# Changing Side Chains at an Antibody–PhnH Interface

Target, the PhnH subunit of alpha-D-ribose 1-methylphosphonate 5-triphosphate synthase from Maritalea (possibly one domain of it): MAAPQRNHEEAFANAAFDAMLSATARPGQIETLPDSDFGPVVAALIDRECTFFASDEVLIQQLSETGARFTSIGEADFVFCRASELSALLPKVKIGSDLYPDDGATLIVSARLAKGDKLRLSGPGIKRHKDVAIAGIERAVWDHRARQIRYPTGFDMLIVDGAQLMALPRSTKVEVL

Starting binder, an antibody Fv made of a VH and a VL chain: VH: EVQLVESGGGLVKPGGSLKLSCTASGFTFKKHNMSWVRQTPEKRLEWVAFINYNGFIRYYPDTVKGRFTISRDNAENTLYLQMSSLKSEDTAIYYCAREEDLGFEYWGLGTTLTVSS VL: DIQMTQSPSSLSASLGGRVTITCKASQDVGILVAWYQHKPGKGPRLLIHYNKRLAPGIPSRFSGSGSGRDYSFSISNLEPEDVATYYCLQDFSHTSFGAGTKLELK

Predicted complex (target, then binder):
């Protein structure tokens, strides 16, 4: 029946979108996606009007099935990558301009949450500061992120670890402890 | 039309210093990331330095980290590589290369550094 | 660091023939692989990027294939101007090159 399947797909996408909204509103807070890995993010954010970059050919095929267009790193609205790729990709993603700062990319990064390097977060949505841990991202990446973002220009990050999600919007200051 | 012209190579003793320059034309230099890549006498290609478009992000391999410094002057369309504590294994042809999203499409003709006693 | 193990180190082939060069990455580098041609006295020339995509102006007798850690580059219908050294490159983490393959005509 079309109605039951449509309601299930709609509920799945809505749950994923709600988790991403909550994570963005409260940077550093770990939210739960309705399923593991990039699927919920794709369901909530990616459609035929989007451009994307990914380094994995299977993921490129999956993203292309949404109708979204594969592009170069510097032109992509959405960049999907593993944590180990960030050193190479970060300097190449688009950051918007003074006139169009929201043209900056959104990076969807697979990494491990609640483990690894200790980070202190501050900025909108955080009372004073919040300490978190992320494994798999080279420590230098955080310094380079800070140097590359010139608020309101820059890029946003969504960190995915299984069904766990954390957002680091461009407005969030990240200090390596 | 894209041109990259390296200069400043020469003969240097071990432990010495030298600064390479690369003048860019035919594109908007300040919008592009840049790298230095070297070719050893054994014909191996080795990336040695990266700098992003505004100069705030720089990367180096462990073999040169602490000894080489990449920099740029966007007003003069010029890329630099300051090299110090030079070793014989630094002997190479040094190329200025424009970063693309993947790899390098535009390279200069290179400038030769020889490190020998 | 990611190592790109390129083989063979040299090749000899006939005009009109076909050659294949391989690179094995020390870890999965996805599509972040490029192939270069280098002739003495010139800067390297990009042939293939994103593993399988021809750079602008490069004829289709050049091709790339592979995935994960195992990548191949082929030239068909060899011409005299194909005499050169060929390199693979990965740009997944920090850029590194294969050791090169010198191609000569018989």

## The site and the starting interface

PhnH belongs to the bacterial machinery that breaks down phosphonates. Everything below, structures and outcomes alike, is computed: each result is a predicted change in binding, and none has been measured. Residues are numbered sequentially along each chain.

The Fv sits on a mixed surface of the target. One part is a helical stretch running from Ser84 to Lys92, with His144 and Gln148 nearby and Arg150 at the edge. The other is formed by Phe53, Ser55, Glu57, Ile60, Phe70, Ser72, Ile73 and Arg82. Greasy, polar and charged groups lie close together here.

In the starting model, VH covers much of the helical part. Phe50 and Ile57 pack against the target's Pro91, Tyr59 hydrogen-bonds to His144 and to the backbone of Ser87, and Glu99 forms a salt bridge with Lys92. VL covers the other side, where Ile31 packs among Ser55, Glu57, Ile60 and Phe70.

Each mutant below is compared with the reference, meaning the best design so far. At first, that is the starting binder.

## VH phenylalanine 56 to asparagine

Phe56 lies in CDR-H2, where its ring packs against the target's Arg150. The change puts a small, polar amide in place of a large aromatic ring.

Applied to this binder, phenylalanine 56 to asparagine is predicted to be detrimental to binding the target. The reference stays as it was. The model does not place Asn56 reliably, so its new contacts are unknown. A likely reason is that asparagine offers much less surface to lie against the arginine.

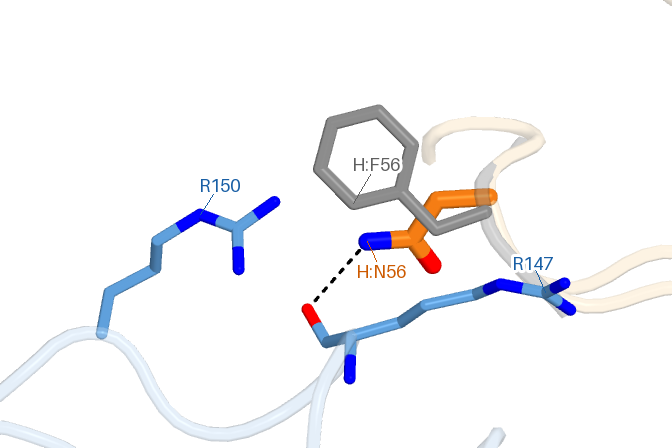
VH phenylalanine 56 to asparagine, with the old side chain in gray, the new one in orange and the target's Arg147 and Arg150 in blue. Each close-up shows one of several predicted models, with close polar atoms joined by dashes; the discussion ignores those that don't recur across predictions.

## VH asparagine 52 to aspartate

Asn52, also in CDR-H2, makes only slight contact with the target's Pro91. Aspartate is almost the same size but carries a negative charge.

The predicted binding call for asparagine 52 to aspartate is weakened relative to the reference, which is kept. No dependable position emerges for Asp52. Since size hardly changes, the added charge is the likelier cause, though so light a starting contact explains little.

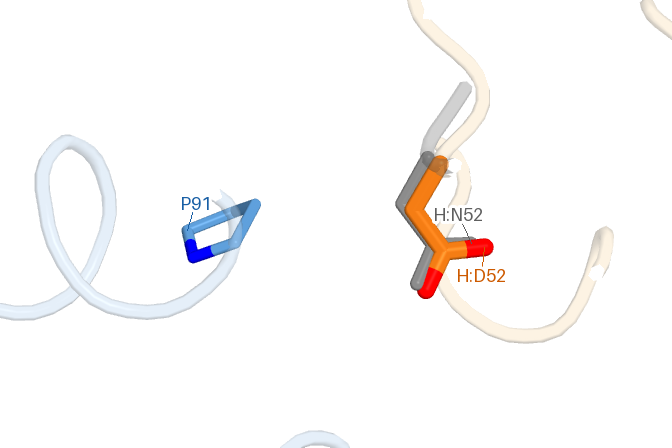
VH asparagine 52 to aspartate, shown beside the target's Pro91.

## VH asparagine 33 to tryptophan

Asn33 in CDR-H1 uses its side chain to hydrogen-bond to the backbone of the target's Pro91. Tryptophan replaces this compact polar group with the largest aromatic side chain.

With tryptophan 33 in place, the binder is predicted to underperform the reference, so asparagine returns. The new ring system has no trustworthy placement. Its bulk may simply be too great for the space asparagine filled.

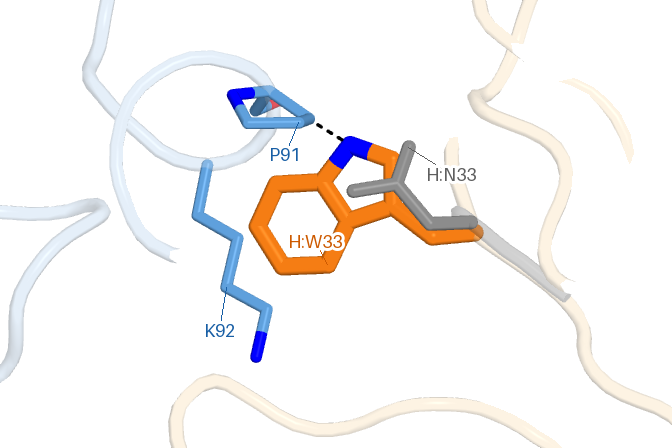
VH asparagine 33 to tryptophan, with the target's Pro91 and Lys92.

## VH phenylalanine 56 to arginine with VH aspartate 101 to valine

This mutant carries two changes. Phe56 again starts out packed on the target's Arg150. Asp101, in CDR-H3, hydrogen-bonds through its side chain to Ser72, packs on Ser72 and Ile73, and makes a backbone hydrogen bond to Lys92.

Applied to this binder, the pair is predicted to be detrimental to binding the target, and neither change is kept. Both new side chains are left without a confident position. Arginine 56 would bring positive charge towards Arg150, while valine 101 cannot replace the side-chain hydrogen bond to Ser72. Either could contribute, and the pair does not show which matters more.

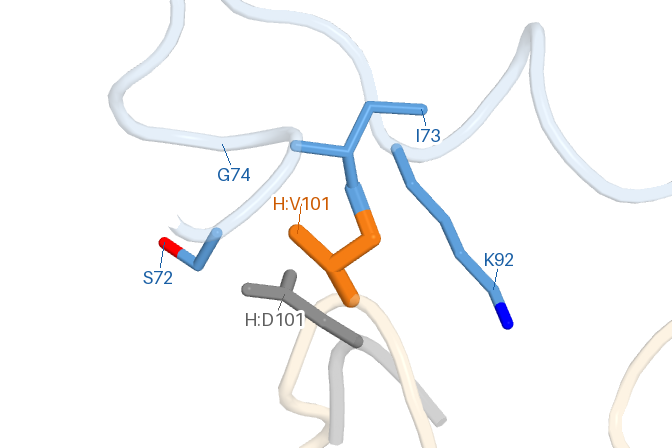
VH aspartate 101 to valine, with the target's Ser72, Ile73, Gly74 and Lys92.

## VH tyrosine 53 to alanine with VL asparagine 51 to arginine

Tyr53 in CDR-H2 grazes the target's Ile95. Asn51 in CDR-L2 has no steady contact with the target. One change trims an aromatic side chain to a methyl group, and the other adds a long, positively charged one.

The predicted binding call for tyrosine 53 to alanine with asparagine 51 to arginine is weakened relative to the reference, which again stands. Neither replacement can be positioned with confidence. The original contacts are too sparse to explain the result or to divide the blame.

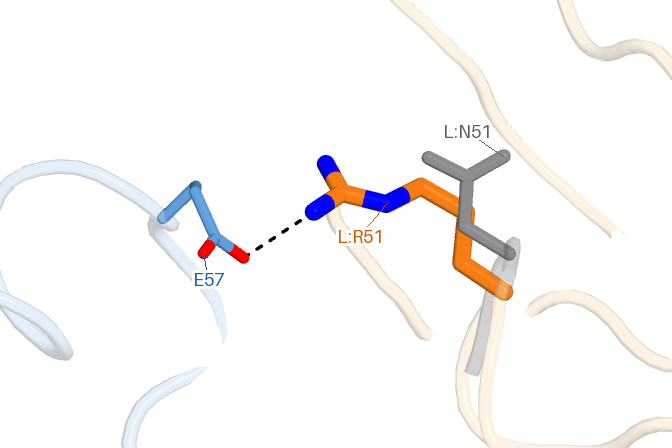
VL asparagine 51 to arginine, with the target's Glu57.

## VL aspartate 28 to leucine with VL serine 93 to phenylalanine

Asp28 in CDR-L1 forms a salt bridge with the target's Arg82. Ser93 in CDR-L3 lightly touches Ser84, Ser87 and Ala88. Both changes swap a small polar or charged group for a greasy one.

With leucine 28 and phenylalanine 93 in place, the binder is predicted to underperform the reference, and both changes are dropped. The model gives no firm view of either new side chain. Leucine has no charge with which to pair with Arg82, which may account for part of the loss. The share due to phenylalanine 93 cannot be separated.

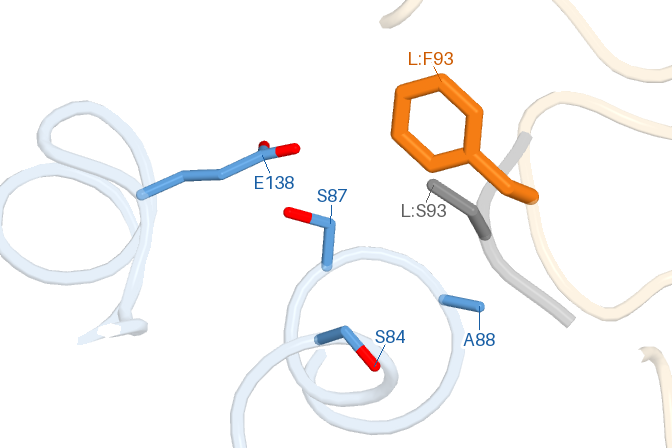
VL serine 93 to phenylalanine, with the target's Ser84, Ser87, Ala88 and Glu138.

## VH asparagine 33 to aspartate

Position 33 is changed again, still starting from the asparagine that hydrogen-bonds to the backbone of the target's Pro91. Aspartate keeps the size and adds a negative charge, with the target's Lys92 close by.

Applied to this binder, asparagine 33 to aspartate is predicted to be detrimental to binding the target, so asparagine stays. Asp33 has no well-defined pose. A nearby lysine might seem to welcome a negative charge, so the contacts do not explain this outcome.

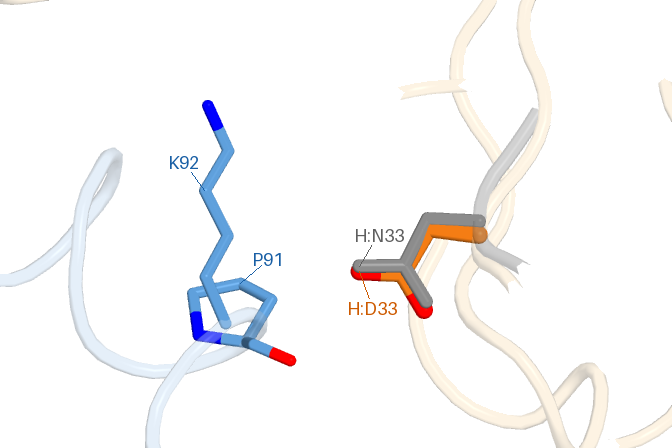
VH asparagine 33 to aspartate, with the target's Pro91 and Lys92.

## VL isoleucine 31 to phenylalanine with VL tyrosine 50 to glutamate

Ile31 in CDR-L1 packs on the target's Ser55, Glu57, Ile60 and Phe70, and its backbone hydrogen-bonds to the backbone of Ser55. Tyr50 in CDR-L2 packs on Phe53. The first change enlarges a greasy side chain, and the second turns an aromatic one into an acid.

The predicted binding call for isoleucine 31 to phenylalanine with tyrosine 50 to glutamate is weakened relative to the reference, which is retained. Where the new side chains settle is uncertain. Glutamate has no ring to set against Phe53, a plausible cost, but the effect of phenylalanine 31 remains tangled with it.

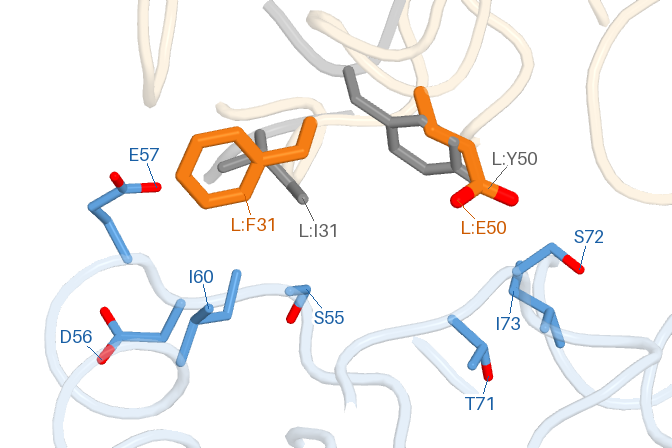
VL isoleucine 31 to phenylalanine and tyrosine 50 to glutamate, with target residues including Ser55, Glu57, Ile60 and Ser72.

## VL glycine 30 to proline

Gly30 sits beside Ile31 in CDR-L1 and only brushes the target's Ser55 and Arg82. Proline gives this bare position a ring.

With proline 30 in place, the binder is predicted to underperform the reference, and glycine is restored. The proline is not confidently placed. Its extra bulk, where the loop runs close to the target, is a possible cause.

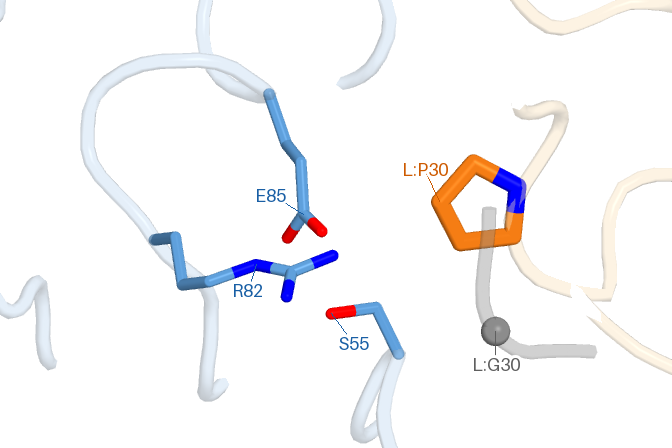
VL glycine 30 to proline, with the target's Ser55, Arg82 and Glu85.

## VH asparagine 33 to histidine with VL phenylalanine 92 to tyrosine

Asn33 still hydrogen-bonds to the backbone of the target's Pro91. Phe92 in CDR-L3 packs on Arg82, Ser84 and Glu85. Histidine brings a modest aromatic ring to position 33, while tyrosine keeps the ring at 92 and adds a hydroxyl.

Applied to this binder, the pair is predicted to be beneficial for binding the target. Both changes are carried forward, and this mutant becomes the reference. His33 now packs on Lys92, and the hydrogen bond to Pro91 is no longer seen. Tyr92 hydrogen-bonds to Arg82 and Ser84 while still packing on Glu85. The added hydroxyl suits this polar patch and probably helps, but the two changes were never tested apart.

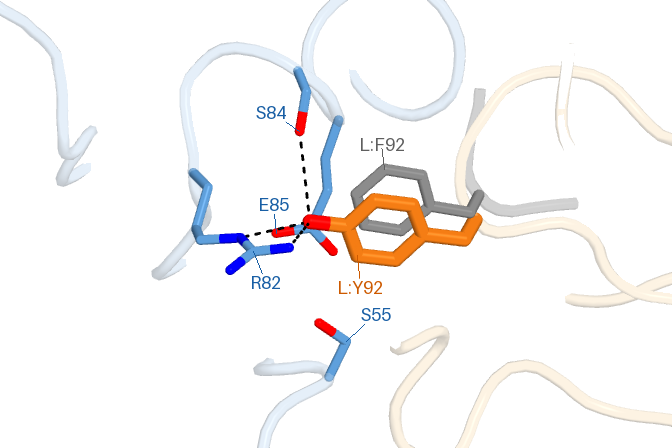
VL phenylalanine 92 to tyrosine, with the target's Ser55, Arg82, Ser84 and Glu85.

## VH asparagine 52 to leucine with VL aspartate 28 to isoleucine

In the new reference, Asn52 still only skims the target's Pro91. Asp28 is now modelled close to the target's Asp56, which has the same charge. Both changes replace a polar or charged side chain with a greasy one.

The predicted binding call for asparagine 52 to leucine with aspartate 28 to isoleucine is strongly weakened relative to the reference, and neither change is kept. No reliable contacts can be assigned to the newcomers. Removing a like charge near Asp56 might have been expected to help, so the listed contacts do not explain so large a drop.

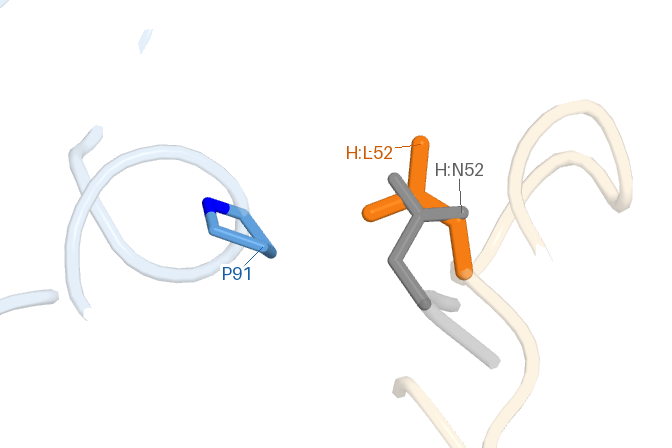
VH asparagine 52 to leucine, beside the target's Pro91.

## VL tyrosine 50 to tryptophan

Tyr50 packs on the target's Phe53. Tryptophan is also aromatic, but larger.

With tryptophan 50 in place, the binder is predicted to underperform the reference by a wide margin, so tyrosine remains. The model cannot settle on a position for the new side chain. Because aromatic character is preserved, the greater size is a more likely problem.

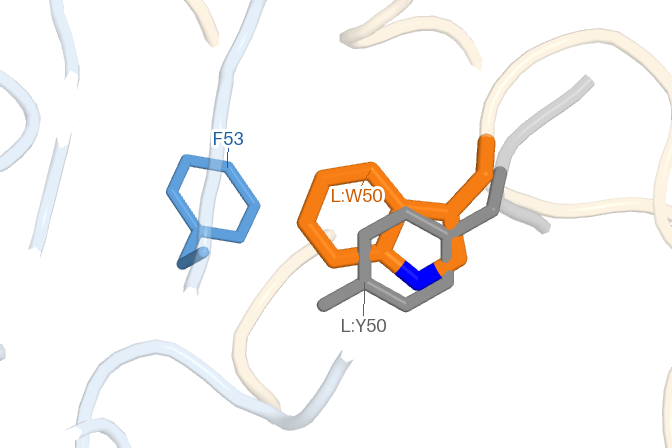
VL tyrosine 50 to tryptophan, with the target's Phe53.

## VH leucine 102 to methionine

Leu102 in CDR-H3 has no steady contact with the target. Methionine is similarly greasy, with a longer, unbranched side chain.

Applied to this binder, leucine 102 to methionine is predicted to be highly beneficial for binding the target. It joins histidine 33 and tyrosine 92 in the reference. Yet Met102 makes no steady target contact either, so the contacts leave this large gain unexplained.

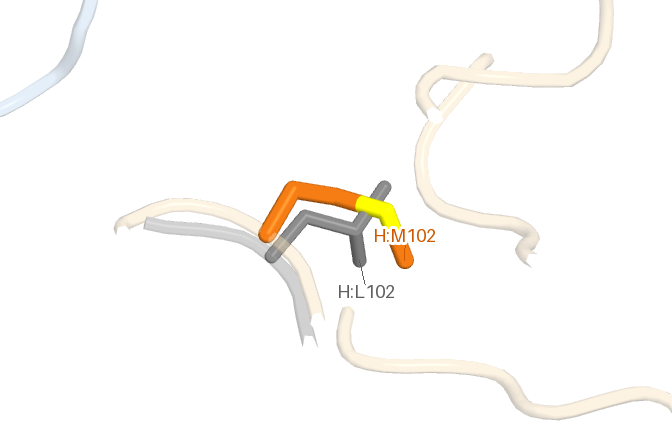
VH leucine 102 to methionine, where no target residue is close enough to be drawn.

## VL aspartate 91 to serine

Asp91 in CDR-L3 forms a salt bridge with the target's Lys92. Serine is smaller and uncharged.

The predicted binding call for aspartate 91 to serine is improved relative to the reference, and the change is kept. Ser91 itself does little more than graze Ala88, and the salt bridge is gone. Elsewhere, Asn52 now hydrogen-bonds to the backbone of Pro91, and Met102 packs on Phe53 and Leu89. Against that, VH Glu100 loses a backbone hydrogen bond to Lys92, and Asp101 loses its hydrogen bond to Ser72 and its packing on Ile73. The new contacts may outweigh the lost ones.

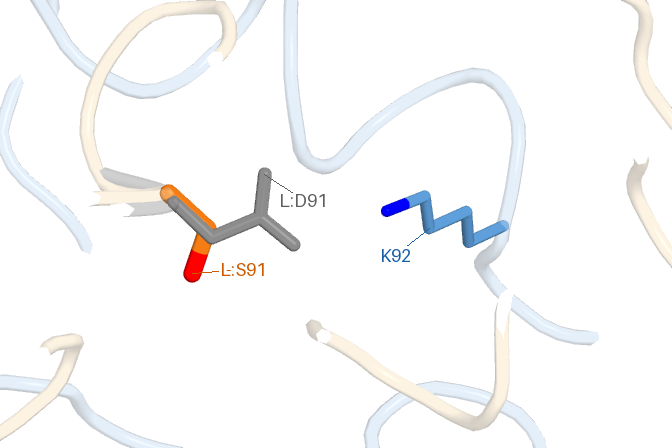
VL aspartate 91 to serine, with the target's Lys92.

## The best design

The last mutant is the best of the series, and is predicted to bind far better than the starting binder. It carries four changes: histidine 33 and methionine 102 in VH, and serine 91 and tyrosine 92 in VL.

Final binder, VH and VL: VH: EVQLVESGGGLVKPGGSLKLSCTASGFTFKKHHMSWVRQTPEKRLEWVAFINYNGFIRYYPDTVKGRFTISRDNAENTLYLQMSSLKSEDTAIYYCAREEDMGFEYWGLGTTLTVSS VL: DIQMTQSPSSLSASLGGRVTITCKASQDVGILVAWYQHKPGKGPRLLIHYNKRLAPGIPSRFSGSGSGRDYSFSISNLEPEDVATYYCLQSYSHTSFGAGTKLELK

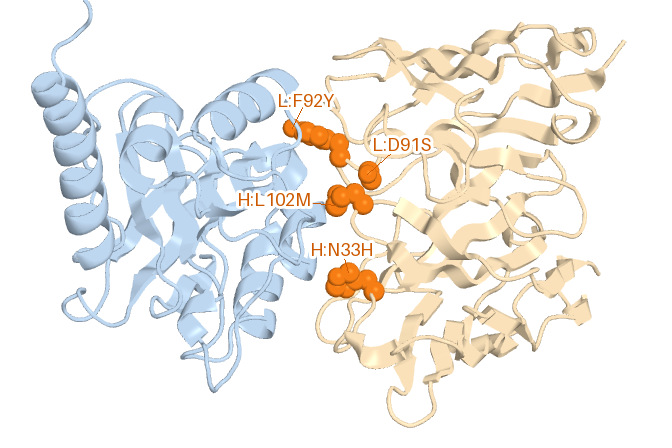
The whole final complex, with the target in pale blue, the binder in pale orange and the side chains that differ from the start as orange spheres.

## What this target wants from a binder

Around the target's Pro91 and Lys92, the predictions favor VH Phe50 and Ile57 for greasy packing, Glu99 for a salt bridge with the lysine, and Tyr59 for hydrogen bonds to Ser87 and His144. These four were never varied, so their importance is read from the model alone. At VH 33, histidine is favored, though only as seen alongside tyrosine 92; tryptophan and aspartate both fare worse than asparagine. VH 52 is best left as asparagine, since aspartate lowers predicted binding and leucine appears in a pair that falls sharply.

Near Arg150, VH 56 favors a broad aromatic side chain over asparagine and, less certainly, over arginine. Methionine at VH 102 is strongly favored, for reasons the contacts only partly suggest.

On the VL side, Ile31 and Tyr50 fit the greasy patch around Phe53, Ile60 and Phe70. Tryptophan at 50 is clearly disfavored, and glutamate probably so. Tyrosine at 92 suits the polar group of Arg82, Ser84 and Glu85, and serine at 91 is favored over aspartate even at the cost of a salt bridge. Asp28 is best kept, because both pairs that replaced it with a greasy residue lost predicted binding.

The changes to avoid are extra bulk at tight positions such as VL 30 and 50, and greasy replacements for polar or charged residues at the contact surface. Nor should any single contact be treated as decisive: here the predictions favor the interface as a whole.